# Tuning a nanobody against an HPt domain

The surface our binder covers is largely helical, with acidic side chains at one edge and a stretch of small polar and hydrophobic residues alongside. It belongs to an HPt domain-containing protein from Gammaproteobacteria bacterium RIFCSPLOWO2_02_FULL_56_15, and the binder is a 124-residue nanobody.

Here is the target: MSNSKIPVTIDIDLEDLIPGFLTNRGKDLGTLRNALECSDFPVMQSIGHSLKGVGGGYGFDRMSEIGAAIENAARIKNVEQLKELIENYSDYLTRVEVRFE

And here is the starting design: QVQLVESGGGLVQAGGSLTLSCVASGRTRSLRVMGWFRQAPGKEREFVAAIRRSGGSTNYADSVKGRFTISRDDAKNTVYLQMNSLKPEETAVYYCAAGPLNIDSSNPYSYDYWGQGTQVTVSS

In silico complex, binder last:
């Protein structure tokens, strides 16, 4: 139940793009972690904004929601919320399961 | 897996024109948006222009609207930036960038791939 996969249905025309897309979203996680360690709130805000947009544009709705939350937490410099949100993003990336139609 | 190479930079007189090119290679189907950013000495990298692969819709920074034009040639995997009426304050390194389709093409963190940059110097 708590470790179940998060299904995402994506247009079949995008199938060959998704592995690279997710790899790059994993690089964003690394950048977020480094930015948190350095208290670089502008970087985390910008990445959050990007995840909000690109997640929504590709149909990764929960990625979009997490991105928006990171953007907001970075804007107000809420470090404890950012720690939790970045781990939520990490968990999401490990649980997402893409289907094509 | 994706490489971007800029060309066309150089020295130009104020009021002059210059065309930059950026050639993409590798898995270019992943590149749904391409754009240009610039960085002047001592300043942060700023958005200049972007163009979507499908439909060709464009977005420009307010400071360049009406003077700069972005275009693409899909057969050559190339994006162009035509810069007219250049001003000395537009002296900068210009970077080509590419990434997935997103809502905010002005955000540099929305771009996954970057070129090495090409210097543009506008003399008075």
């Amino acid at each position: 139940m708590s470790n179940s996969k998060i299904p995402v249905t994506i247009d079949i025309d995008l199938e060959d793009l998704i592995p690279g897309f997710l790899t790059n979203r994993g690089k964003d996680l690394g950048t977020l972690r480094n930015a948190l360690e350095c208290s670089d709130f502008p970087v985390m805000q910008s990445i959050g904004h990007s995840l909000k947009g690109v997640g929504g544009g590709y149909g990764f709705d929960r990625m979009s929601e997490i991105g928006a939350a990171i953007e907001n937490a970075a804007r107000i410099k809420n470090v404890e919320q950012l720690k939790e949100l970045i781990e939520n993003y990490s968990d999401y990336l490990t649980r997402v399961e893409v289907r094509f139609e | 897996q994706v490489q971007l190479v800029e060309s066309g930079g150089g020295l130009v007189q104020a009021g002059g024109s210059l065309t930059l090119s950026c050639v993409a290679s590798g898995r270019t189907r992943s590149l749904r948006v391409m754009g240009w950013f610039r960085q002047a000495p001592g300043k942060e990298r700023e958005f200049v222009a972007a163009i979507r692969r499908s439909g060709g819709s464009t977005n420009y920074a307010d400071s360049v609207k009406g003077r700069f034009t972005i275009s693409r040639d899909d057969a050559k995997n190339t994006v162009y930036l035509q810069m007219n009426s250049l001003k000395p304050e537009e002296t900068a390194v210009y970077y080509c960038a590419a990434g997935p389709l997103n809502i905010d093409s002005s955000n540099p963190y929305s771009y996954d791939y970057w070129g090495q940059g090409t210097q543009v110097t506008v003399s008075s």

Every structure and outcome you will meet is computed, with no experiment behind it. Each variant is built on the best design so far, which we call the working design, and judged against it. Numbering runs sequentially along each chain and follows no antibody scheme. Residues belong to the binder unless I assign them to the target.

1. We begin in CDR3 with L to A at position 101, where the leucine grazes target V54 and Y58. This variant is predicted to bind less avidly than the starting design. It has no reliable placement on the target, suggesting that even light hydrophobic contact helps seat the loop.

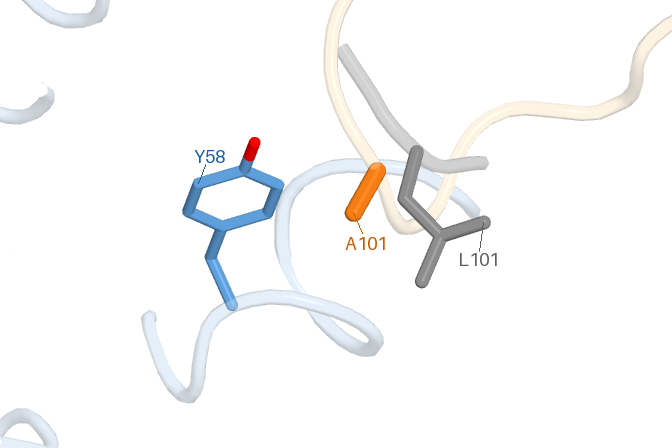
L to A at position 101 near target Y58, with the old side chain gray, the new one orange and the target blue. Only one of the repeated predictions is pictured each time, with dashes for its possible hydrogen bonds; the discussion ignores those that don't recur across predictions.

2. Next door is P to N at position 100, where the proline rests against target V54 and Y58. This swap is predicted to disfavor binding. No convincing bound arrangement emerges, perhaps because this version of the loop depends on proline's stiffness or its nonpolar ring.

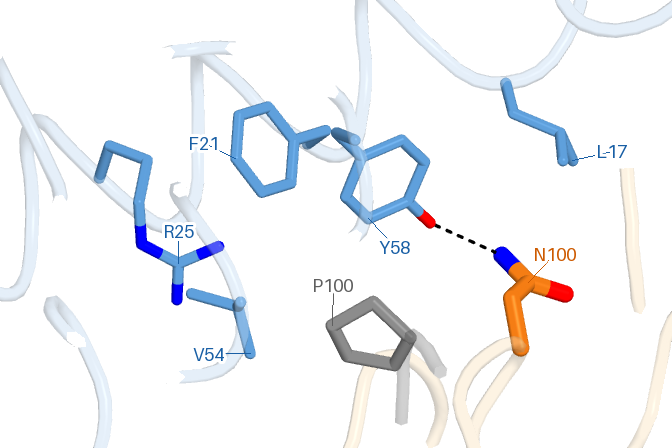
P to N at position 100, with target L17, F21, R25, V54 and Y58.

3. Now we combine S to R at position 30, G to D at 55, P to N at 100 and I to V at 103. S30 in CDR1 brushes target L17, and G55 in CDR2 has no lasting contact. P100 lies on target V54 and Y58, and I103 on target G53. So here's the deal: predicted binding improves, and this becomes the working design. The binder shifts, and R30 forms a salt bridge with target D16, hydrogen bonds to the backbone of target D13 and joins N100 against target L17. R27 replaces R29 in pairing with target D16, V103 stays on target G53, and D55 remains free. Arginine plausibly suits this acidic edge, but we cannot credit any one swap.

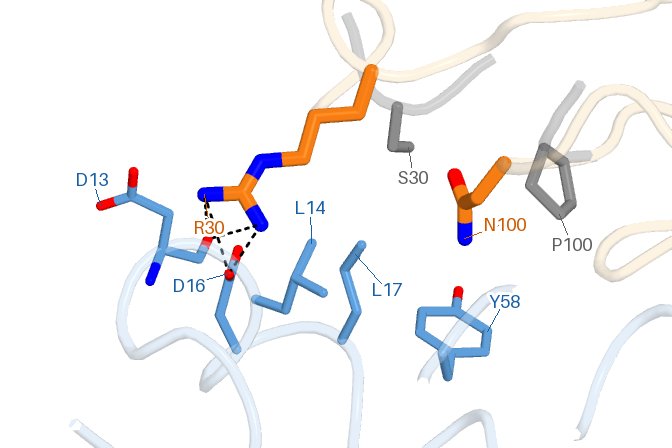
S to R at position 30 and P to N at 100, with target D13, L14, D16, L17 and Y58.

4. Consider Y to T at position 109 in CDR3. The tyrosine lies against target S46 and I47, and its backbone hydrogen bonds to target S50. The swap is expected to make a much looser binder. No dependable pose remains, probably because threonine cannot cover the helix as an aromatic ring does.

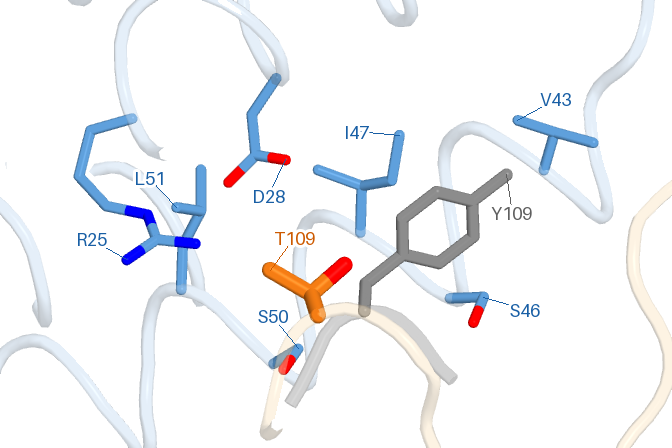
Y to T at position 109, with target residues including V43, S46, I47 and S50.

5. Beside it comes S to Y at position 110, where the serine only skims target S50 and V54. This binder is predicted to underperform the working design. Tyrosine presses on both residues, but the pose moves, and R27 and R30 lose their salt bridges to target D16. The added bulk seems to cost contacts elsewhere.

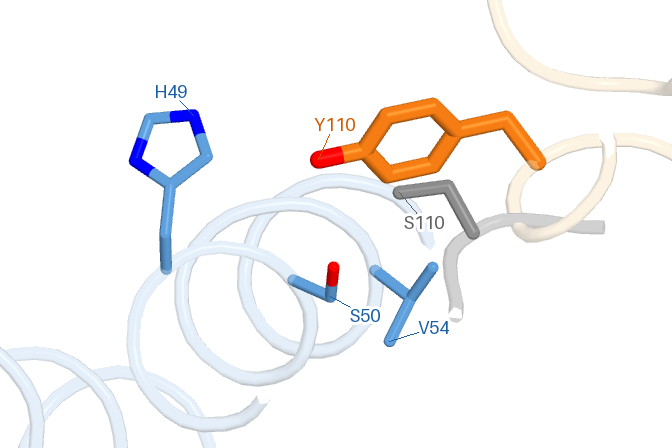
S to Y at position 110, with target H49, S50 and V54.

6. Within CDR3 we take N to Y at position 100, Y to W at 109, S to G at 110 and D to Y at 112. N100 touches target L17, and Y109 holds target S46, I47 and S50. S110 grazes target S50 and V54, and D112 target N24. The variant is predicted to bind far less avidly. It cannot be placed with confidence; the larger rings may crowd the interface, though their effects are inseparable here.

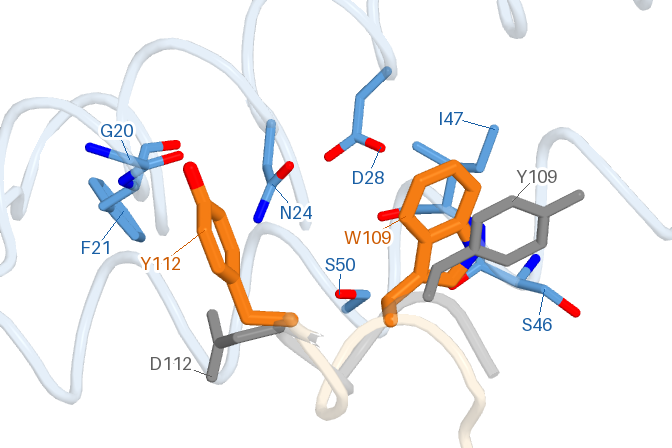
Y to W at position 109 and D to Y at 112, with target residues including F21, N24, S46 and I47.

7. Take N to S at position 107, where the asparagine leans on target S46 and hydrogen bonds to its backbone. This CDR3 swap has a roughly neutral influence on predicted binding, and we keep N107. S107 and S110 gain hydrogen bonds to target S50 while Y109 loses its own, which looks like an even trade.

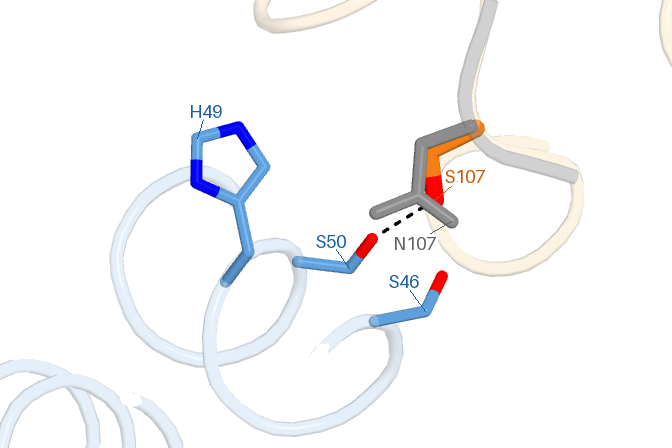
N to S at position 107, with target S46, H49 and S50.

8. Then comes S to P at position 105, a CDR3 site with no persistent target contact. Here's the deal with this one: it is expected to bind better, so we carry it forward. Proline makes no steady contact either, but L101 moves from target V54 and G57 to target L14, and N102 engages target G53 and G57. The proline ring may act by restricting the loop's shape.

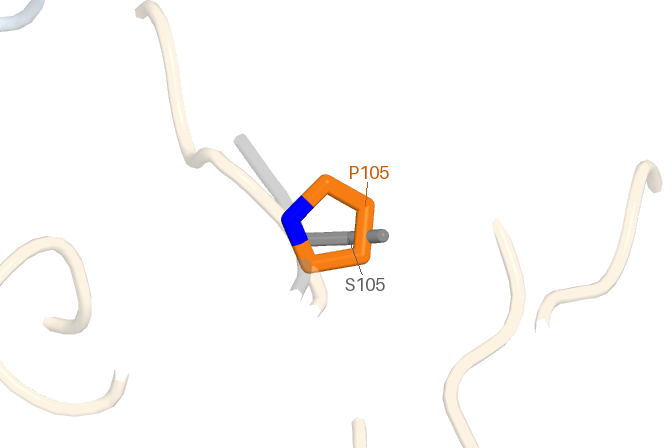
S to P at position 105, with no target residue near enough to draw.

9. With N to P at position 100, we restore the original residue where asparagine now meets target L17. This is expected to make the binder much looser, and the complex has no trustworthy pose. Proline was preferred in the starting design, so the choice here apparently depends on the surrounding swaps.

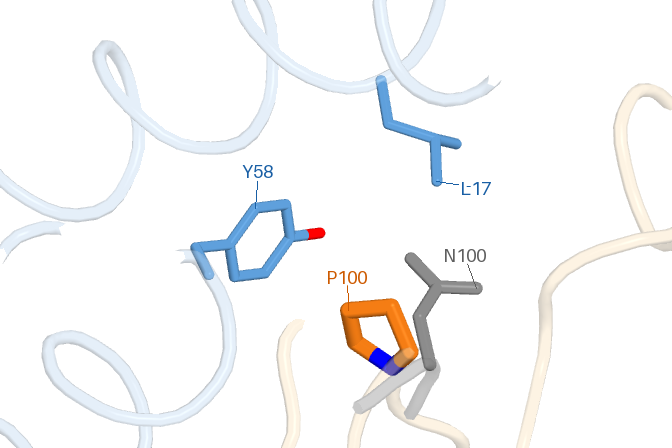
N to P at position 100, with target L17 and Y58.

10. We turn to S to I at position 110, whose backbone now hydrogen bonds to target S50. In prediction, this binder falls far short of the working design. Isoleucine contacts target V54, but that hydrogen bond disappears and the binder repositions. As with tyrosine, the space seems too tight for a larger side chain.

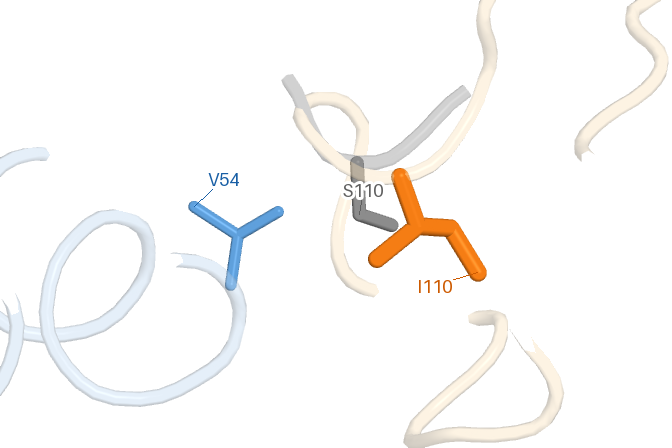
S to I at position 110, with target V54.

11. Early in CDR3 we have G to M at position 99, where glycine has no stable target partner. The variant is predicted to bind far more avidly, and it becomes the working design. Methionine also stays off the target, yet L101 returns to target V54 and G57, N102 lets go, and S110 adds a hydrogen bond to target S50. Methionine may brace the loop, although direct contacts do not explain so large a gain.

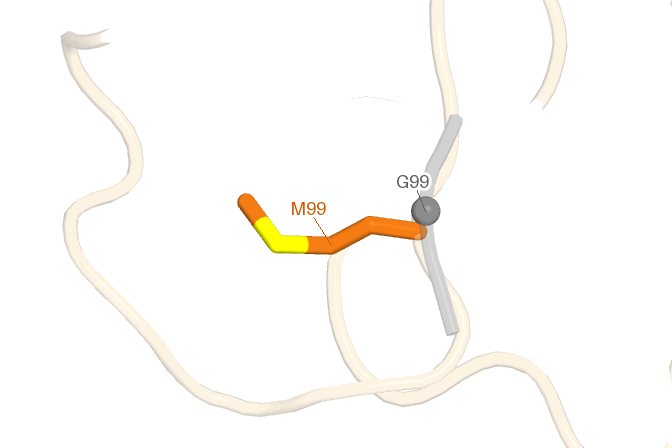
G to M at position 99, with no target residue within drawing range.

12. Back in CDR1, try R to P at position 30, where arginine engages target D16, L17 and the backbone of target D13. The swap is computed to strongly disfavor binding. Proline keeps none of these contacts, and a new salt bridge from R29 to target D13 does not compensate. The arginine's charge and reach probably matter, though proline may also distort the loop.

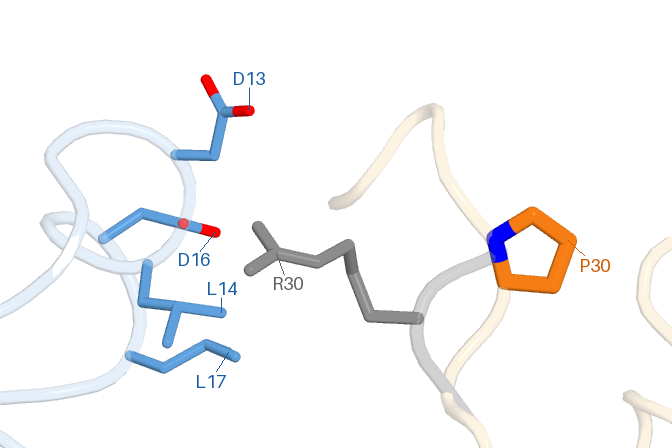
R to P at position 30, with target D13, L14, D16 and L17.

13. This variant joins R to S at position 30, N to P at 100, N to D at 102 and S to T at 110. R30 holds the target's acidic edge, N100 meets target L17, N102 is free, and S110 hydrogen bonds to target S50. The upshot is much worse predicted binding. S30 merely brushes target L17, P100 rests on it, and D102 stays free. T110 touches target S50 and V54 without serine's hydrogen bonds. Losing polar contacts in both loops is a plausible cause.

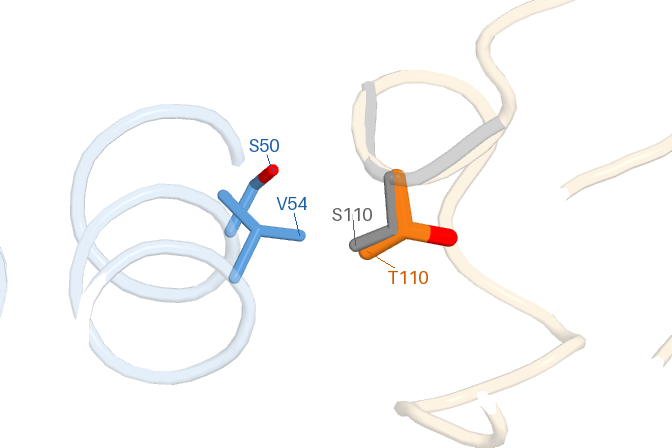
S to T at position 110, with target S50 and V54.

14. Now take L to A at position 101, N to D at 102, N to S at 107 and S to D at 110. L101 covers target V54, G57 and Y58, N102 has no partner, and N107 and S110 hydrogen bond to target S46 and S50, respectively. Together the swaps are predicted to make a far looser binder. A101 retains only target V54, while D102 and S107 hold nothing. D110 forms a salt bridge with target R25, but the pose shifts and R27 and R30 leave target D16 for other aspartates. New charge pairs apparently cannot replace the earlier fit.

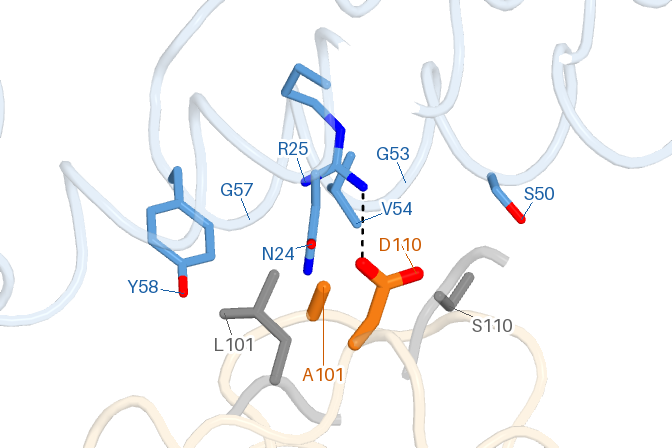
L to A at position 101 and S to D at 110, with target residues including R25, S50, V54 and Y58.

15. Next is V to I at position 33, a CDR1 residue with no sustained target contact. This binder is predicted to outbind the working design, and we adopt it. Isoleucine also stays clear of the target, while N107 gains a hydrogen bond to target S46. Better packing inside the nanobody is one possible explanation.

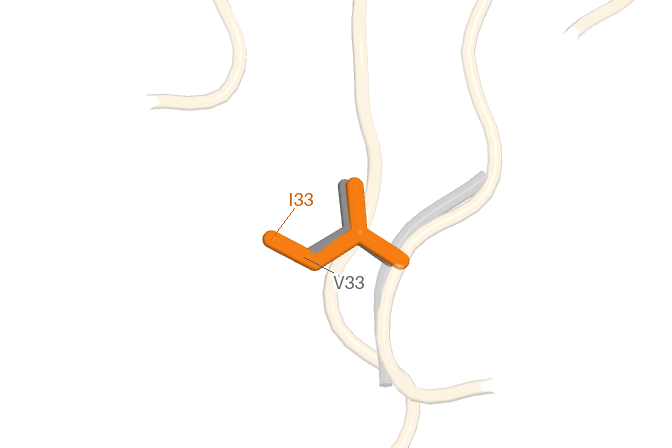
V to I at position 33, with no target residue close enough to show.

16. We combine R to S at position 30, R to K at 32, R to S at 52 and N to H at 100. R30 grips target D13, D16 and L17, and N100 shares that leucine; R32 in CDR1 and R52 in CDR2 have no regular partners. The set strongly disfavors modelled binding. H100 still meets target L17, but S30, K32 and S52 make no lasting contact. The loss of R30 is my main suspect, though it is not isolated here.

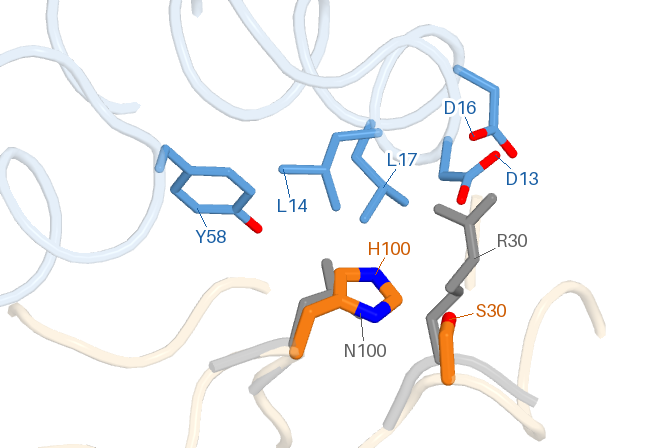
R to S at position 30 and N to H at 100, with target D13, L14, D16, L17 and Y58.

17. Here we have R to K at position 32, N to D at 102, P to Q at 108 and S to N at 110. R32 and N102 are free, P108 grazes target S46, and S110 hydrogen bonds to target S50. So here's the deal: we expect much worse binding. Of the new residues only N110 engages, at target S50 and V54, and it loses the backbone hydrogen bond. The pose moves, and R27 leaves target D16. Extra size at 110 may again contribute.

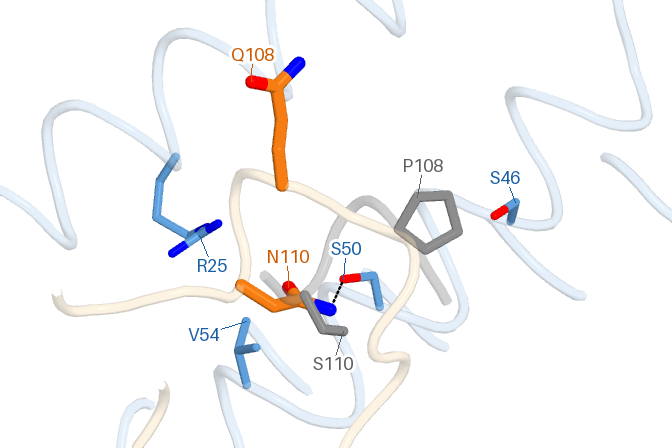
S to N at position 110 and P to Q at 108, with target R25, S46, S50 and V54.

18. Consider R to H at position 27, R to I at 30, N to H at 107 and P to Y at 108. Both arginines pair with target D16, while N107 hydrogen bonds to target S46 and P108 skims it. These swaps are expected to loosen binding greatly. No credible pose is found, possibly because CDR1 loses charge as CDR3 gains bulk.

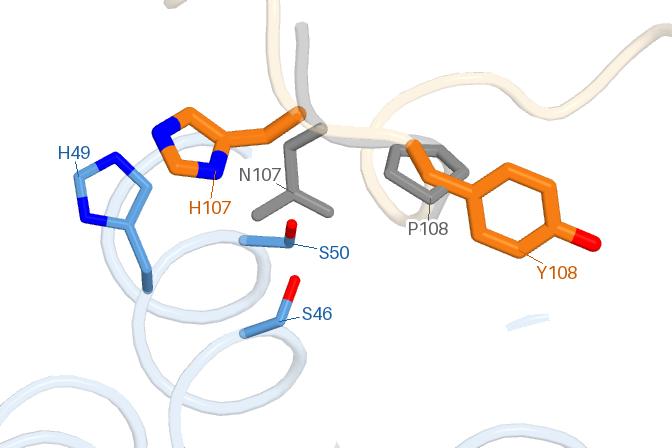
N to H at position 107 and P to Y at 108, with target S46, H49 and S50.

19. Take R to K at positions 27 and 30, L to F at 101 and Y to D at 109. The arginines hold target D16, L101 covers target V54, G57 and Y58, and Y109 lies on target S46 and I47. This binder is predicted to trail the working design by a wide margin, and its placement is uncertain. Removing the tyrosine ring could be enough, given the threonine result, so we cannot judge lysine or phenylalanine separately.

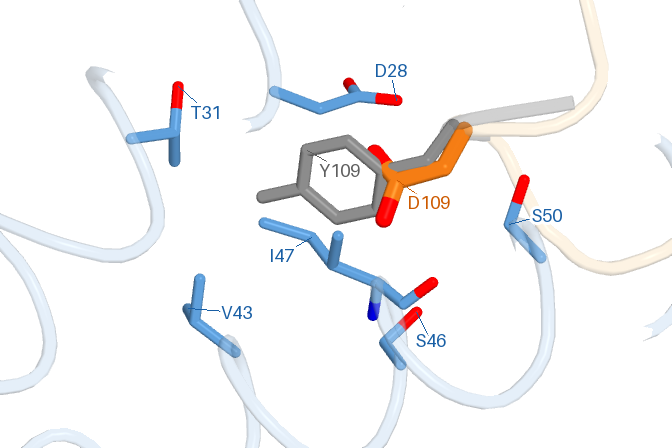
Y to D at position 109, with target D28, T31, V43, S46, I47 and S50.

The best design overall is variant 15, predicted to bind far better than the start and with a confidently modelled interface. It carries R30, I33, D55, M99, N100, V103 and P105.

Its sequence is: QVQLVESGGGLVQAGGSLTLSCVASGRTRRLRIMGWFRQAPGKEREFVAAIRRSDGSTNYADSVKGRFTISRDDAKNTVYLQMNSLKPEETAVYYCAAMNLNVDPSNPYSYDYWGQGTQVTVSS

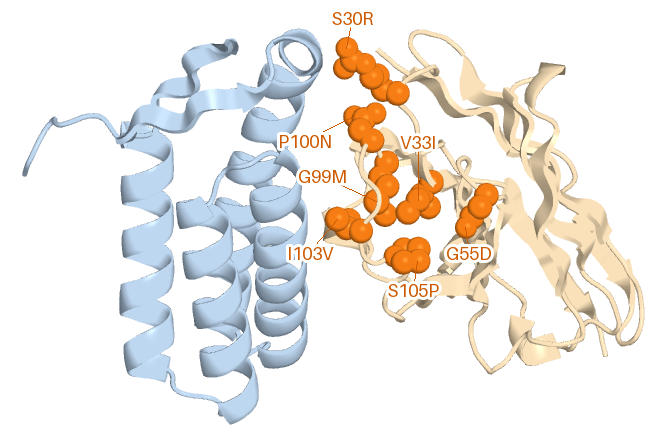
The whole final complex, with the target pale blue, the binder pale orange and side chains that differ from the start as orange spheres.

So what does this target want? At its acidic edge, the predictions favor long, positive side chains, with R27 and R30 on target D16 and with R30 and N100 against target L17. In CDR3 they favor a hydrophobic leucine at 101 over target V54, G57 and Y58, a tyrosine ring at 109 over target S46 and I47, and a small serine at 110 hydrogen bonding to target S50. V103 on target G53, D104 on target H49 and N107 on target S46 complete the surface, and serine is tolerated at 107 when tried alone.

The predictions also reward M99, P105 and I33, which probably shape the loops without holding the target themselves. They argue against replacing R30, shrinking L101 or Y109, enlarging S110, or restoring proline at 100 once the surrounding residues have changed.